# Interface mutations in a minibinder against the Brachybacterium phenoliresistens mini-circle protein

Target, the mini-circle protein: MPFFAPSTHGNEPAELASFLDQQCAQLRTTVHGLTDDQVRAAPTASGLSLAGLLAHVAQVVHASLSSVAMAPRTFELSQYAELNERIGLDGIFGGAETPDLSRDELLAVYDRGIALIRDPTVRDVPLDREIPLPDAPWAPPDFHIDARWMWLHLCTEVARHVGHADIIREAIDGATSFDLNDAVDAAEHTAE

Starting minibinder, 63 residues: GKKTLAEQIIAVLKIDPDNIVAQMVAAQAIRDAEENGDENADDPNALTLEEAEELAEWILENR

The two are predicted to dock like this:
């Protein structure tokens, strides 16, 4: 697992997507070699688990990038549930609770959830395309976002959750990010 | 157990206060409740007026 996103000099949309894709790959490595019970473990007071983080990141990436693809159209609430159903989650949100899925089922949900990172229908949306936001009394005045903002926001949100996942994984069996990257790389080479 | 939509939004925002999807869903759900009242009180994906008022207040206090 390389430490850096691949170089995409002169192509900002590809660079943003590769940064997000690398962080999503780092999250995926945190469940490497764990049993179903281990991915459901919640060793901190917040009740976060690796399984919950996988579902949460899958949902937030899928819904956020779907909103980029749909702009300037907006979603009805029922469409958020439909987005989750399409990747294999129930309800409008995955993730704060641990879903009733095996590790391998969760990884399939996760892979479907992050697939839009590489989809041209999202990648080709101009970075300055405004994404409409519903009015909210708590929103700052003149708060407007575009596709660039959404890519950057997802990068920071997923990276923060990778940090959560690294600590949870260490609490489960002591494995660290370096150990997991080496283990995944070794597994990929022996599968060749 | 099954969490209400408001409980799901709050659970996400407690770990991700700047989660843009949760913010958009909350804004839309509160607007829907204000427009429709309690017409959809049995829908687990809808807010009652009371839930919408409480959720909006919670978000304002915690931003």
């Amino acid at each position: 697992m390389p430490f850096f996103a691949p170089s995409t000099h002169g192509n900002e949309p590809a660079e943003l997507a590769s940064f997000l894709d690398q962080q999503c790959a780092q999250l995926r490595t945190t469940v490497h070699g764990l049993t179903d019970d281990q991915v459901r473990a919640a060793p901190t007071a917040s009740g976060l688990s690796l399984a919950g983080l996988l579902a949460h990141v899958a949902q937030v990436v899928h819904a956020s990038l779907s909103s980029v693809a749909m702009a300037p159209r907006t979603f009805e609430l029922s469409q958020y549930a439909e987005l989750n159903e399409r990747i294999g989650l129930d309800g409008i949100f995955g993730g704060a609770e641990t879903p009733d899925l095996s590790r391998d089922e969760l990884l399939a949900v996760y892979d479907r959830g992050i697939a839009l990172i590489r989809d041209p229908t999202v990648r080709d949306v101009p970075l300055d395309r405004e994404i409409p936001l519903p009015d909210a009394p708590w929103a700052p005045p003149d708060f407007h976002i575009d596709a660039r903002w959404m890519w950057l926001h997802l990068c920071t949100e997923v990276a923060r959750h990778v940090g959560h996942a690294d600590i949870i994984r260490e609490a489960i069996d002591g494995a660290t990010s370096f150990d997991l990257n080496d283990a995944v790389d070794a597994a990929e080479h022996t599968a060749e | 157990g099954k969490k209400t939509l408001a409980e799901q939004i709050i659970a996400v925002l407690k770990i991700d206060p700047d989660n843009i999807v949760a913010q958009m869903v909350a804004a839309q759900a509160i607007r829907d409740a204000e427009e429709n009242g309690d017409e959809n009180a049995d829908d687990p994906n809808a807010l009652t007026l009371e839930e919408a008022e409480e959720l909006a207040e919670w978000i304002l206090e915690n931003r």

The target site combined a hydrophobic surface (Val60, Leu77, Tyr80, Ile92, Phe93), a polar cluster (His56, His153, Glu157, Arg160, His161) and a proline-rich loop bearing Trp138. In the starting binder, helix 1 lay against target Phe93, and the following loop faced the polar cluster. Helix 2 touched both the hydrophobic surface and the tryptophan loop, which helix 3 also reached.

All structures and binding outcomes described here were computed rather than measured. Every mutation was made in the binder, and each mutant was built on and compared with the incumbent, the best design up to that point.

## 1. Gln8Asn + Asp32Glu

Gln8Asn + Asp32Glu was predicted to be roughly affinity-neutral. Both binder positions had only grazed the target. Asn8 in helix 1 now hydrogen-bonded to the backbone of target Phe93, and Glu32 in helix 2 to that of target Leu77. These bonds may have done little more than replace bonds to water, and the starting design remained the incumbent.

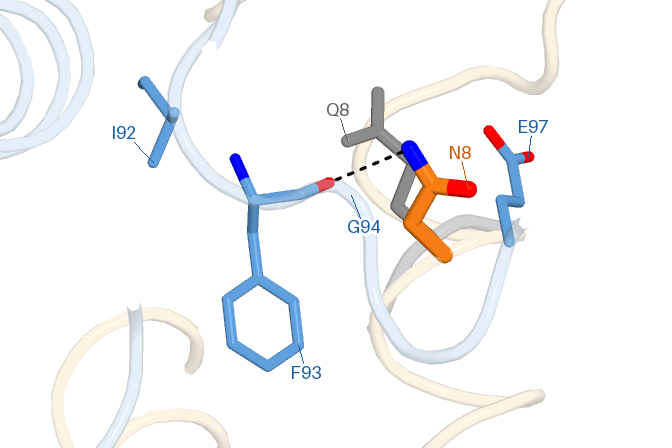
Gln8Asn near target Ile92, Phe93 and Glu97, with the old side chain gray, the new one orange and target residues blue. Here and below, any dashes link polar atoms that lie close in one sampled model; the discussion ignores those that don't recur across predictions.

## 2. Asn19Lys + Arg31Phe + Arg63Tyr

Introducing Asn19Lys + Arg31Phe + Arg63Tyr gave a large decline in predicted binding. Binder loop residue 19 traded a hydrogen bond to target Glu157 for one to His56. Phe31 found no steady partner, and Tyr63 lost the terminal arginine's hydrogen bond and packing with target Trp138. Binder Gln23 also lost its bond to that tryptophan, suggesting a looser hold on the target loop.

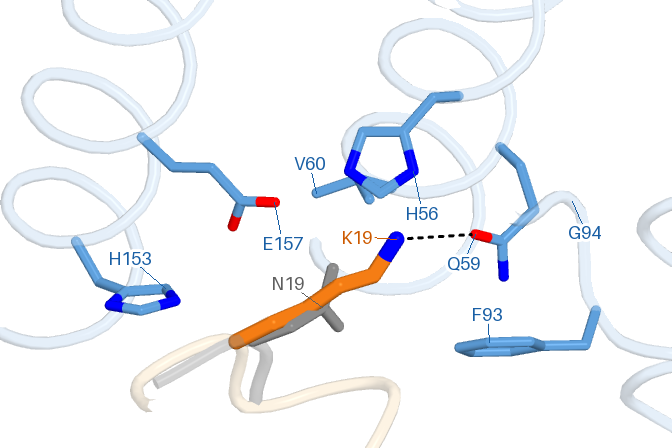
Asn19Lys among target His56, Val60, Phe93 and Glu157.

## 3. Leu5Pro + Asp32Glu

After Leu5Pro + Asp32Glu, the modelled affinity was about the same. Binder Pro5 kept the leucine's contact with target Ile92 but not Phe93, while Glu32 again bonded to the backbone of target Leu77. Proline is often tolerated near the start of a helix, which may explain its low cost here.

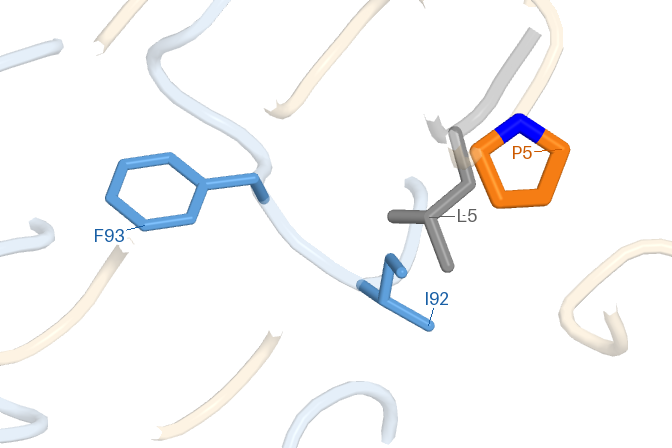
Leu5Pro beside target Ile92 and Phe93.

## 4. Asn19Asp + Asn45Tyr

The prediction for Asn19Asp + Asn45Tyr was enhanced affinity, and both mutations were carried forward. Binder loop residue Asn45 had touched only target Ile92, whereas tyrosine also reached Leu77, Ser78 and Ala81. Binder Asp19 gave up the hydrogen bond to target Glu157 and put a like charge near it. An aromatic ring covering a largely nonpolar patch was the more plausible benefit, although neither mutation was tested alone.

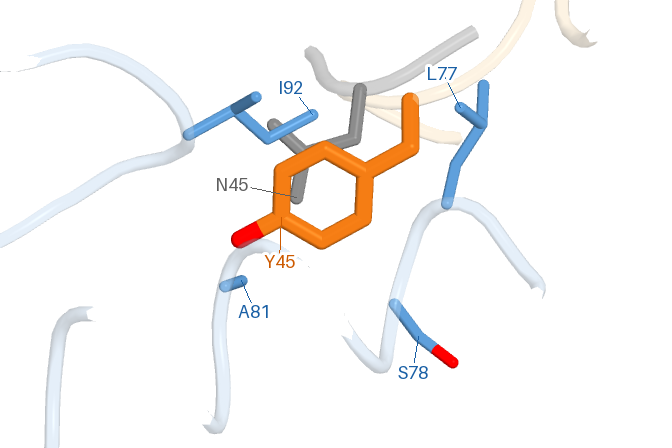
Asn45Tyr with target Leu77, Ser78, Ala81 and Ile92.

## 5. Gln23Phe + Ala27Tyr

Introducing Gln23Phe + Ala27Tyr weakened predicted binding. In helix 2, Phe23 rested against target Trp138 but could not form the glutamine's hydrogen bond. Tyr27 reached only the target residues that alanine already had, and binder Ala26 and Ile30 lost touch with the tryptophan. Two bulky rings may have crowded this loop.

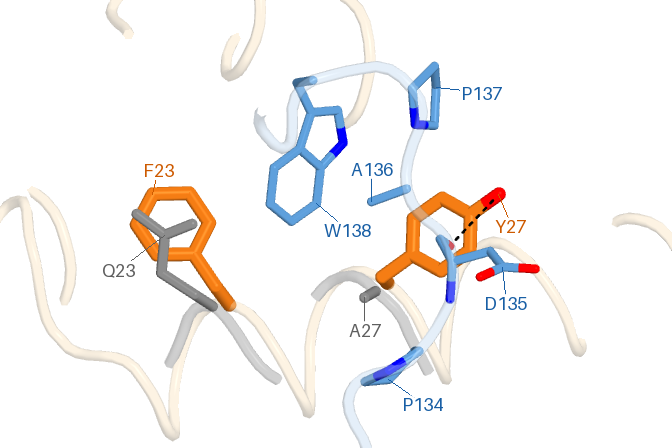
Gln23Phe + Ala27Tyr along the target loop from Pro134 to Trp138.

## 6. Leu5Glu + Ile15Lys

After Leu5Glu + Ile15Lys, the computed affinity was lower. These helix 1 mutations set charged side chains against hydrophobic ones, Glu5 on target Ile92 and Lys15 on target Leu48. The backbone hydrogen bond from binder residue 15 to target Arg160 also disappeared. Both that loss and partial burial of the charges could have contributed.

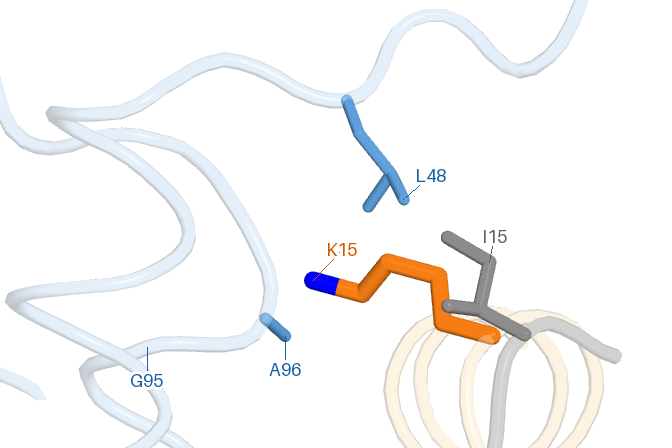
Ile15Lys near target Leu48, Gly95 and Ala96.

## 7. Asp16Tyr + Ile59Leu

Asp16Tyr + Ile59Leu was predicted to be affinity-enhancing, and the mutant became the incumbent. Binder loop residue Asp16 had hydrogen-bonded to target His56 and His161 and formed a salt bridge with Arg160, but lay near the like-charged Glu157. Tyrosine instead packed against target Leu48, Gly95 and both histidines, and bonded to the Gly95 backbone. In helix 3, Leu59 simply preserved contact with target Trp138, so broader packing at position 16 seemed the likelier cause.

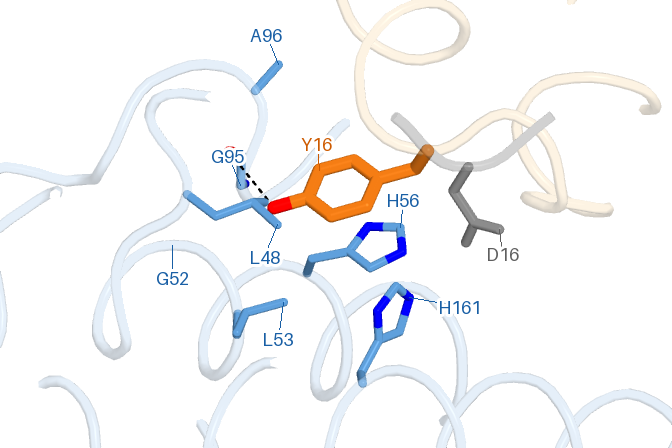
Asp16Tyr among target Leu48, His56, Gly95 and His161.

## 8. Tyr16Ile + Ile20Leu + Arg63Ile

Introducing Tyr16Ile + Ile20Leu + Arg63Ile led to a decline in modelled binding. Of the tyrosine's target partners, Ile16 retained only His161. Binder Leu20 still met target Trp149, Met150 and His153, but Ile63 scarcely reached target Trp138. Reduced packing at binder positions 16 and 63 offered a reasonable explanation.

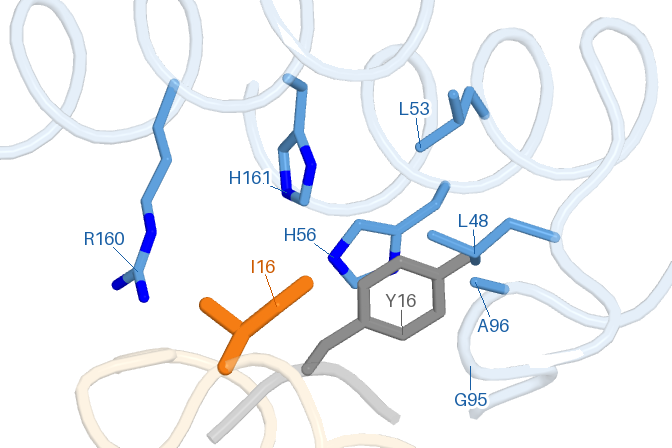
Tyr16Ile with target Leu48, His56, Gly95 and His161.

## 9. Asp18Ser + Ala27Ile

After Asp18Ser + Ala27Ile, the expected affinity was essentially unchanged, and neither mutation was kept. In the binder loop, Ser18 replaced a like-charge approach to target Glu157 with a hydrogen bond, but forfeited the salt bridge to target Arg160. Binder Ile27 added contacts with target Leu133 and Ala136. The gains and losses may have cancelled.

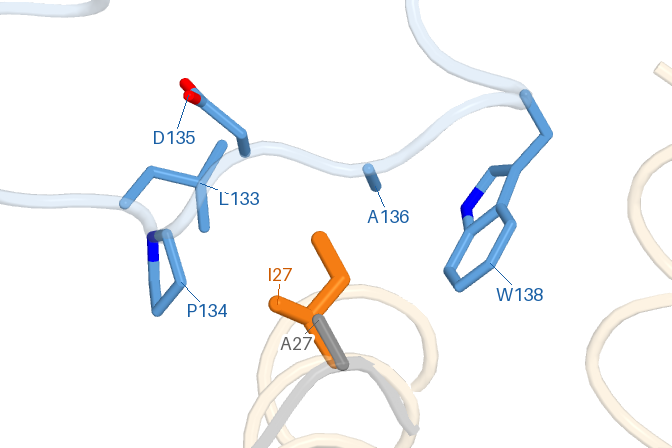
Ala27Ile beside target Leu133, Pro134, Ala136 and Trp138.

## 10. Gln8Tyr + Asp19Ala + Val25Gly

Gln8Tyr + Asp19Ala + Val25Gly was computed to be strongly affinity-reducing. Binder Val25 had nestled among target Leu77, Tyr80, Ile92 and Phe93, and glycine left only glancing contact. This probably opened a hydrophobic cavity and may also have destabilized helix 2. Binder Ala19 largely withdrew from target His56, while Tyr8 added a contact with target Ala96.

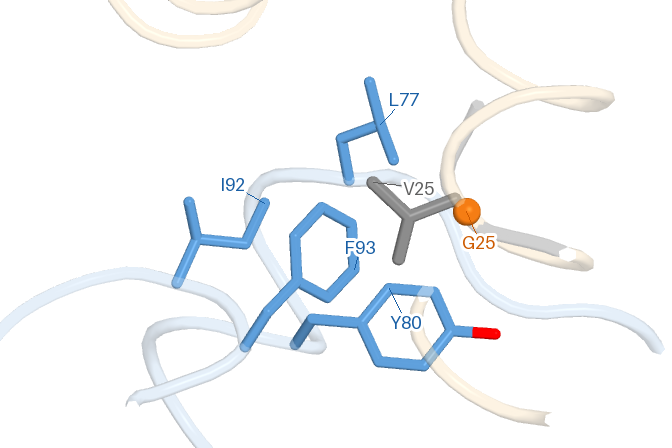
Val25Gly amid target Leu77, Tyr80, Ile92 and Phe93.

## 11. Val21Leu + Leu59Phe

Introducing Val21Leu + Leu59Phe reduced predicted binding. Early in helix 2, Val21 had fitted against target Val60, Ala63, Ser64 and Tyr80. The longer leucine retained only Ala63 and Tyr80, suggesting a poorer match in shape. Binder Phe59 stayed on target Trp138 without finding a new partner.

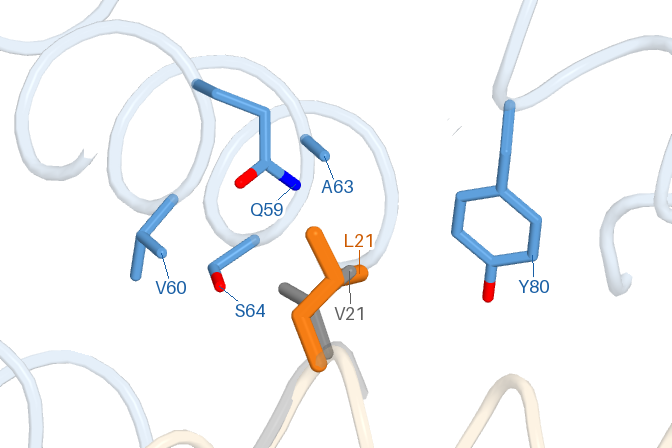
Val21Leu with target Val60, Ala63, Ser64 and Tyr80.

## 12. Asp18Lys + Ala29Phe + Arg63Leu

After Asp18Lys + Ala29Phe + Arg63Leu, the modelled affinity was much lower. Binder Lys18 kept its backbone hydrogen bond to target His153 but lost the salt bridge to Arg160 and the contact with Glu157. Serine had also lost that bridge in a neutral mutant, though with a new hydrogen bond in exchange. Binder Phe29 gained packing on target Leu77 and Ile92, and Leu63 remained on target Trp138. Charge reversal may have contributed, but the contacts did not explain so large a decline.

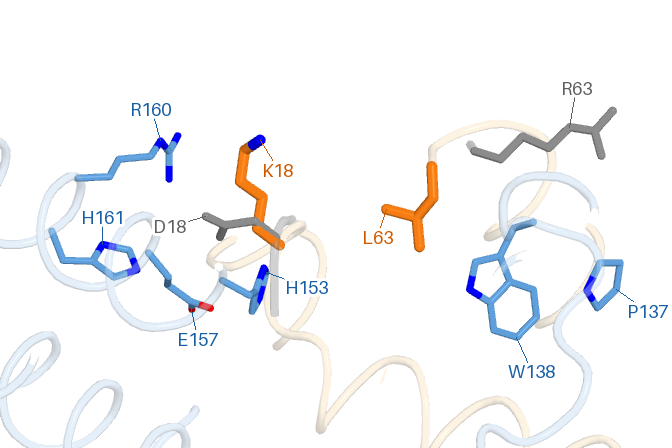
Asp18Lys + Arg63Leu with target Trp138, His153, Glu157 and Arg160.

## 13. Gln8Lys + Val21Ile

The prediction for Gln8Lys + Val21Ile was close to affinity-neutral, leaving the incumbent in place. Binder Lys8 lay against target Phe93 as glutamine had. Ile21 lost target Val60 but held Ala63, Ser64 and Tyr80. Isoleucine shares valine's branching at the beta carbon, which may have suited this pocket better than the shape of leucine.

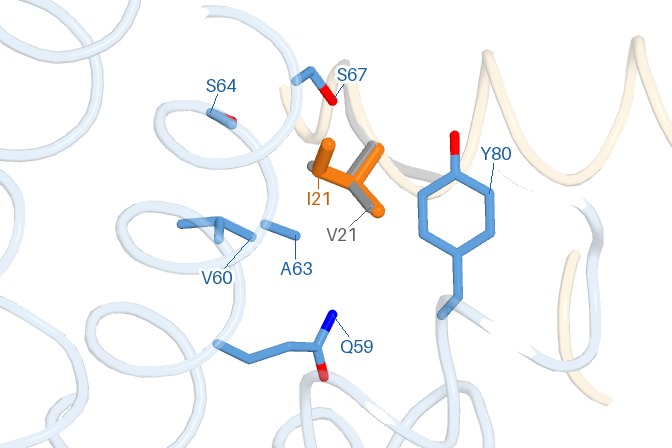
Val21Ile near target Val60, Ala63, Ser64 and Tyr80.

## 14. Ala11Asn + Ala27Met + Ala56Glu

Introducing Ala11Asn + Ala27Met + Ala56Glu improved predicted binding, and all three were carried forward. Binder Asn11 made no steady target contact. Met27 added target Leu133 and Ala136 to the alanine's partners, Pro134 and Trp138. In helix 3, Glu56 lay along target Pro137 and Trp138, where alanine had hardly reached. Fuller enclosure of this loop probably helped. Isoleucine at binder position 27 had reached the same partners without a net gain, however, so the methionine could not be given sole credit.

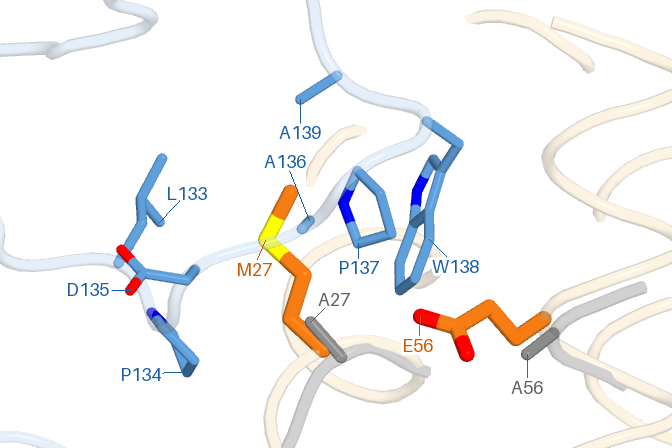
Ala27Met + Ala56Glu around the target loop from Leu133 to Ala139.

## 15. Tyr16Asp + Met27Ala

After Tyr16Asp + Met27Ala, which restored two starting residues, the computed affinity was lower. Binder Asp16 regained its salt bridge with target Arg160, but binder Asp18 lost its own, and the tyrosine's packing on target Leu48, His56 and His161 was gone. Ala27 no longer reached target Leu133 or Ala136. The result supported the two larger side chains jointly without separating their effects.

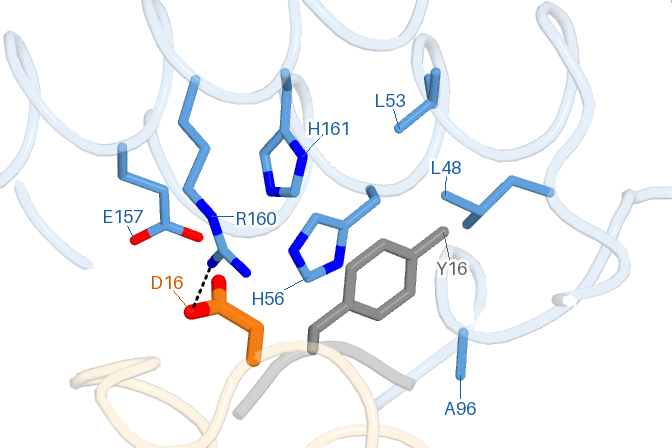
Tyr16Asp among target Leu48, His56, Glu157, Arg160 and His161.

## 16. Met24Ala + Gln28Trp

Met24Ala + Gln28Trp was modelled as about affinity-neutral and was not retained. In helix 2, Ala24 gave up most of the methionine's contact with target Leu133. Binder residue 28 exchanged target Leu77 for Thr74, Leu133 and Pro134. The large indole ring may have made up for the packing removed one helical turn away.

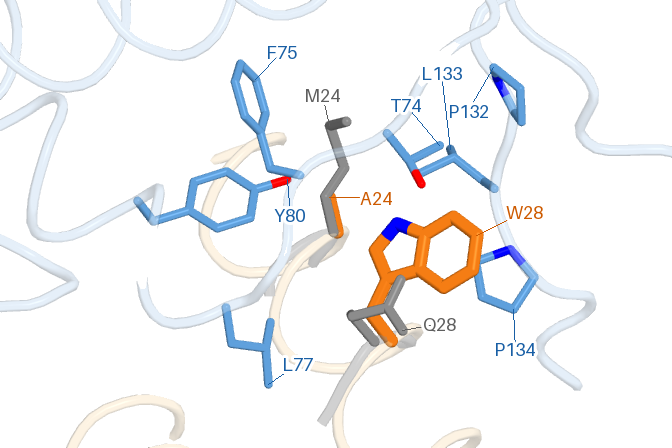
Met24Ala + Gln28Trp with target Thr74, Leu77, Leu133 and Pro134.

## 17. Asp19Ser + Met27Ser + Glu56Asp

Introducing Asp19Ser + Met27Ser + Glu56Asp brought a decline in expected binding. All three binder side chains became shorter. Ser19 only brushed target His56, Ser27 lost target Leu133 and Trp138, and Asp56 kept target Pro137 but not Trp138. Binder Ile30 also left the tryptophan, making reduced coverage of that ring a likely contributor.

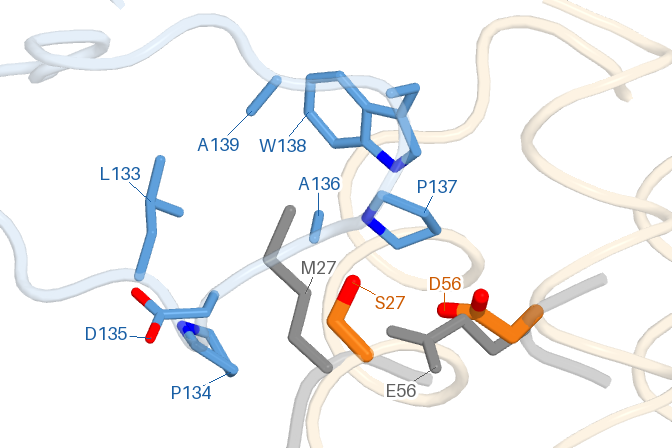
Met27Ser + Glu56Asp beside target Leu133, Pro134, Pro137 and Trp138.

## 18. Tyr16Leu + Met27Glu + Tyr45Leu

After Tyr16Leu + Met27Glu + Tyr45Leu, the predicted affinity was far lower. Binder Leu16 met target Glu157, Arg160 and His161 but lost Leu48 and His56. Glu27 lost target Leu133 and brought a charge against nonpolar loop residues, while Leu45 kept target Ile92 without Ser78 or Ala81. The decline probably reflected poorer packing in three regions at once.

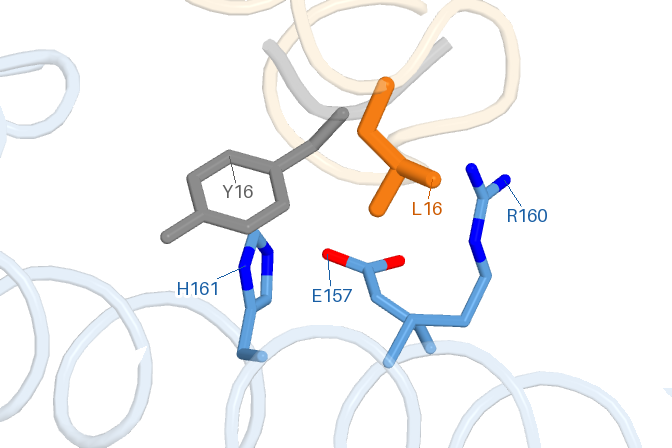
Tyr16Leu near target Glu157, Arg160 and His161, with the old binder superimposed on the new pose.

## Final design

The best design was mutant 14: GKKTLAEQIINVLKIYPDDIVAQMVAMQAIRDAEENGDENADDPYALTLEEAEELEEWLLENR

It carried Ala11Asn + Asp16Tyr + Asn19Asp + Ala27Met + Asn45Tyr + Ala56Glu + Ile59Leu. Its predicted binding was far better than that of the starting design, and its interface was modelled with confidence.

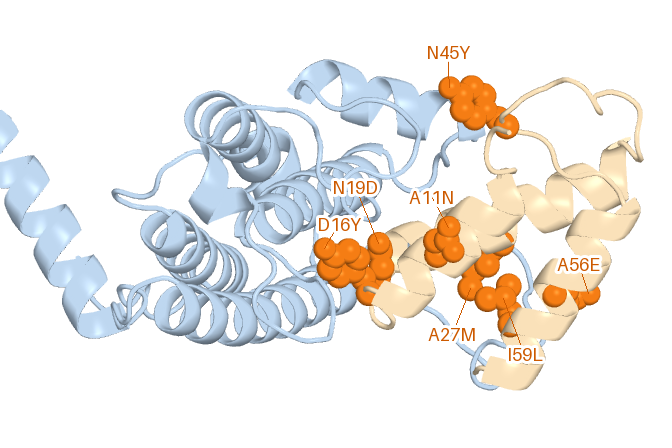
The final complex, with the target pale blue, the binder pale orange and side chains that differ from the start as orange spheres.

## What the target wants from a binder

The predictions favored broader packing around a closely fitted hydrophobic center, although mutations always came in groups and individual preferences remained inferences. At that center, they favored a beta-branched residue at binder position 21, valine at 25 against target Tyr80 and Phe93, and an aliphatic residue at 20 against target Trp149 and Met150. In the binder loops, they favored tyrosine at 16, against target Leu48, His56 and His161, and at 45, against target Ser78, Ala81 and Ile92.

Around target Trp138, the preferred binder combined long, flexible side chains, Met27 and Glu56, with a hydrogen-bonding Gln23 and packing from Ile30, Leu59, Leu60 and Arg63. Facing the polar cluster, aspartate or serine suited binder position 18, and aspartate was retained at 19.

The predictions disfavored mutants that put glycine at binder position 25 or leucine at 21, paired aromatic rings at 23 and 27, placed lysine at 15, 18 or 19, or replaced Tyr16, Met27, Tyr45 or Arg63. Extra hydrogen bonds from the peripheral binder positions 8 and 32 brought no predicted gain.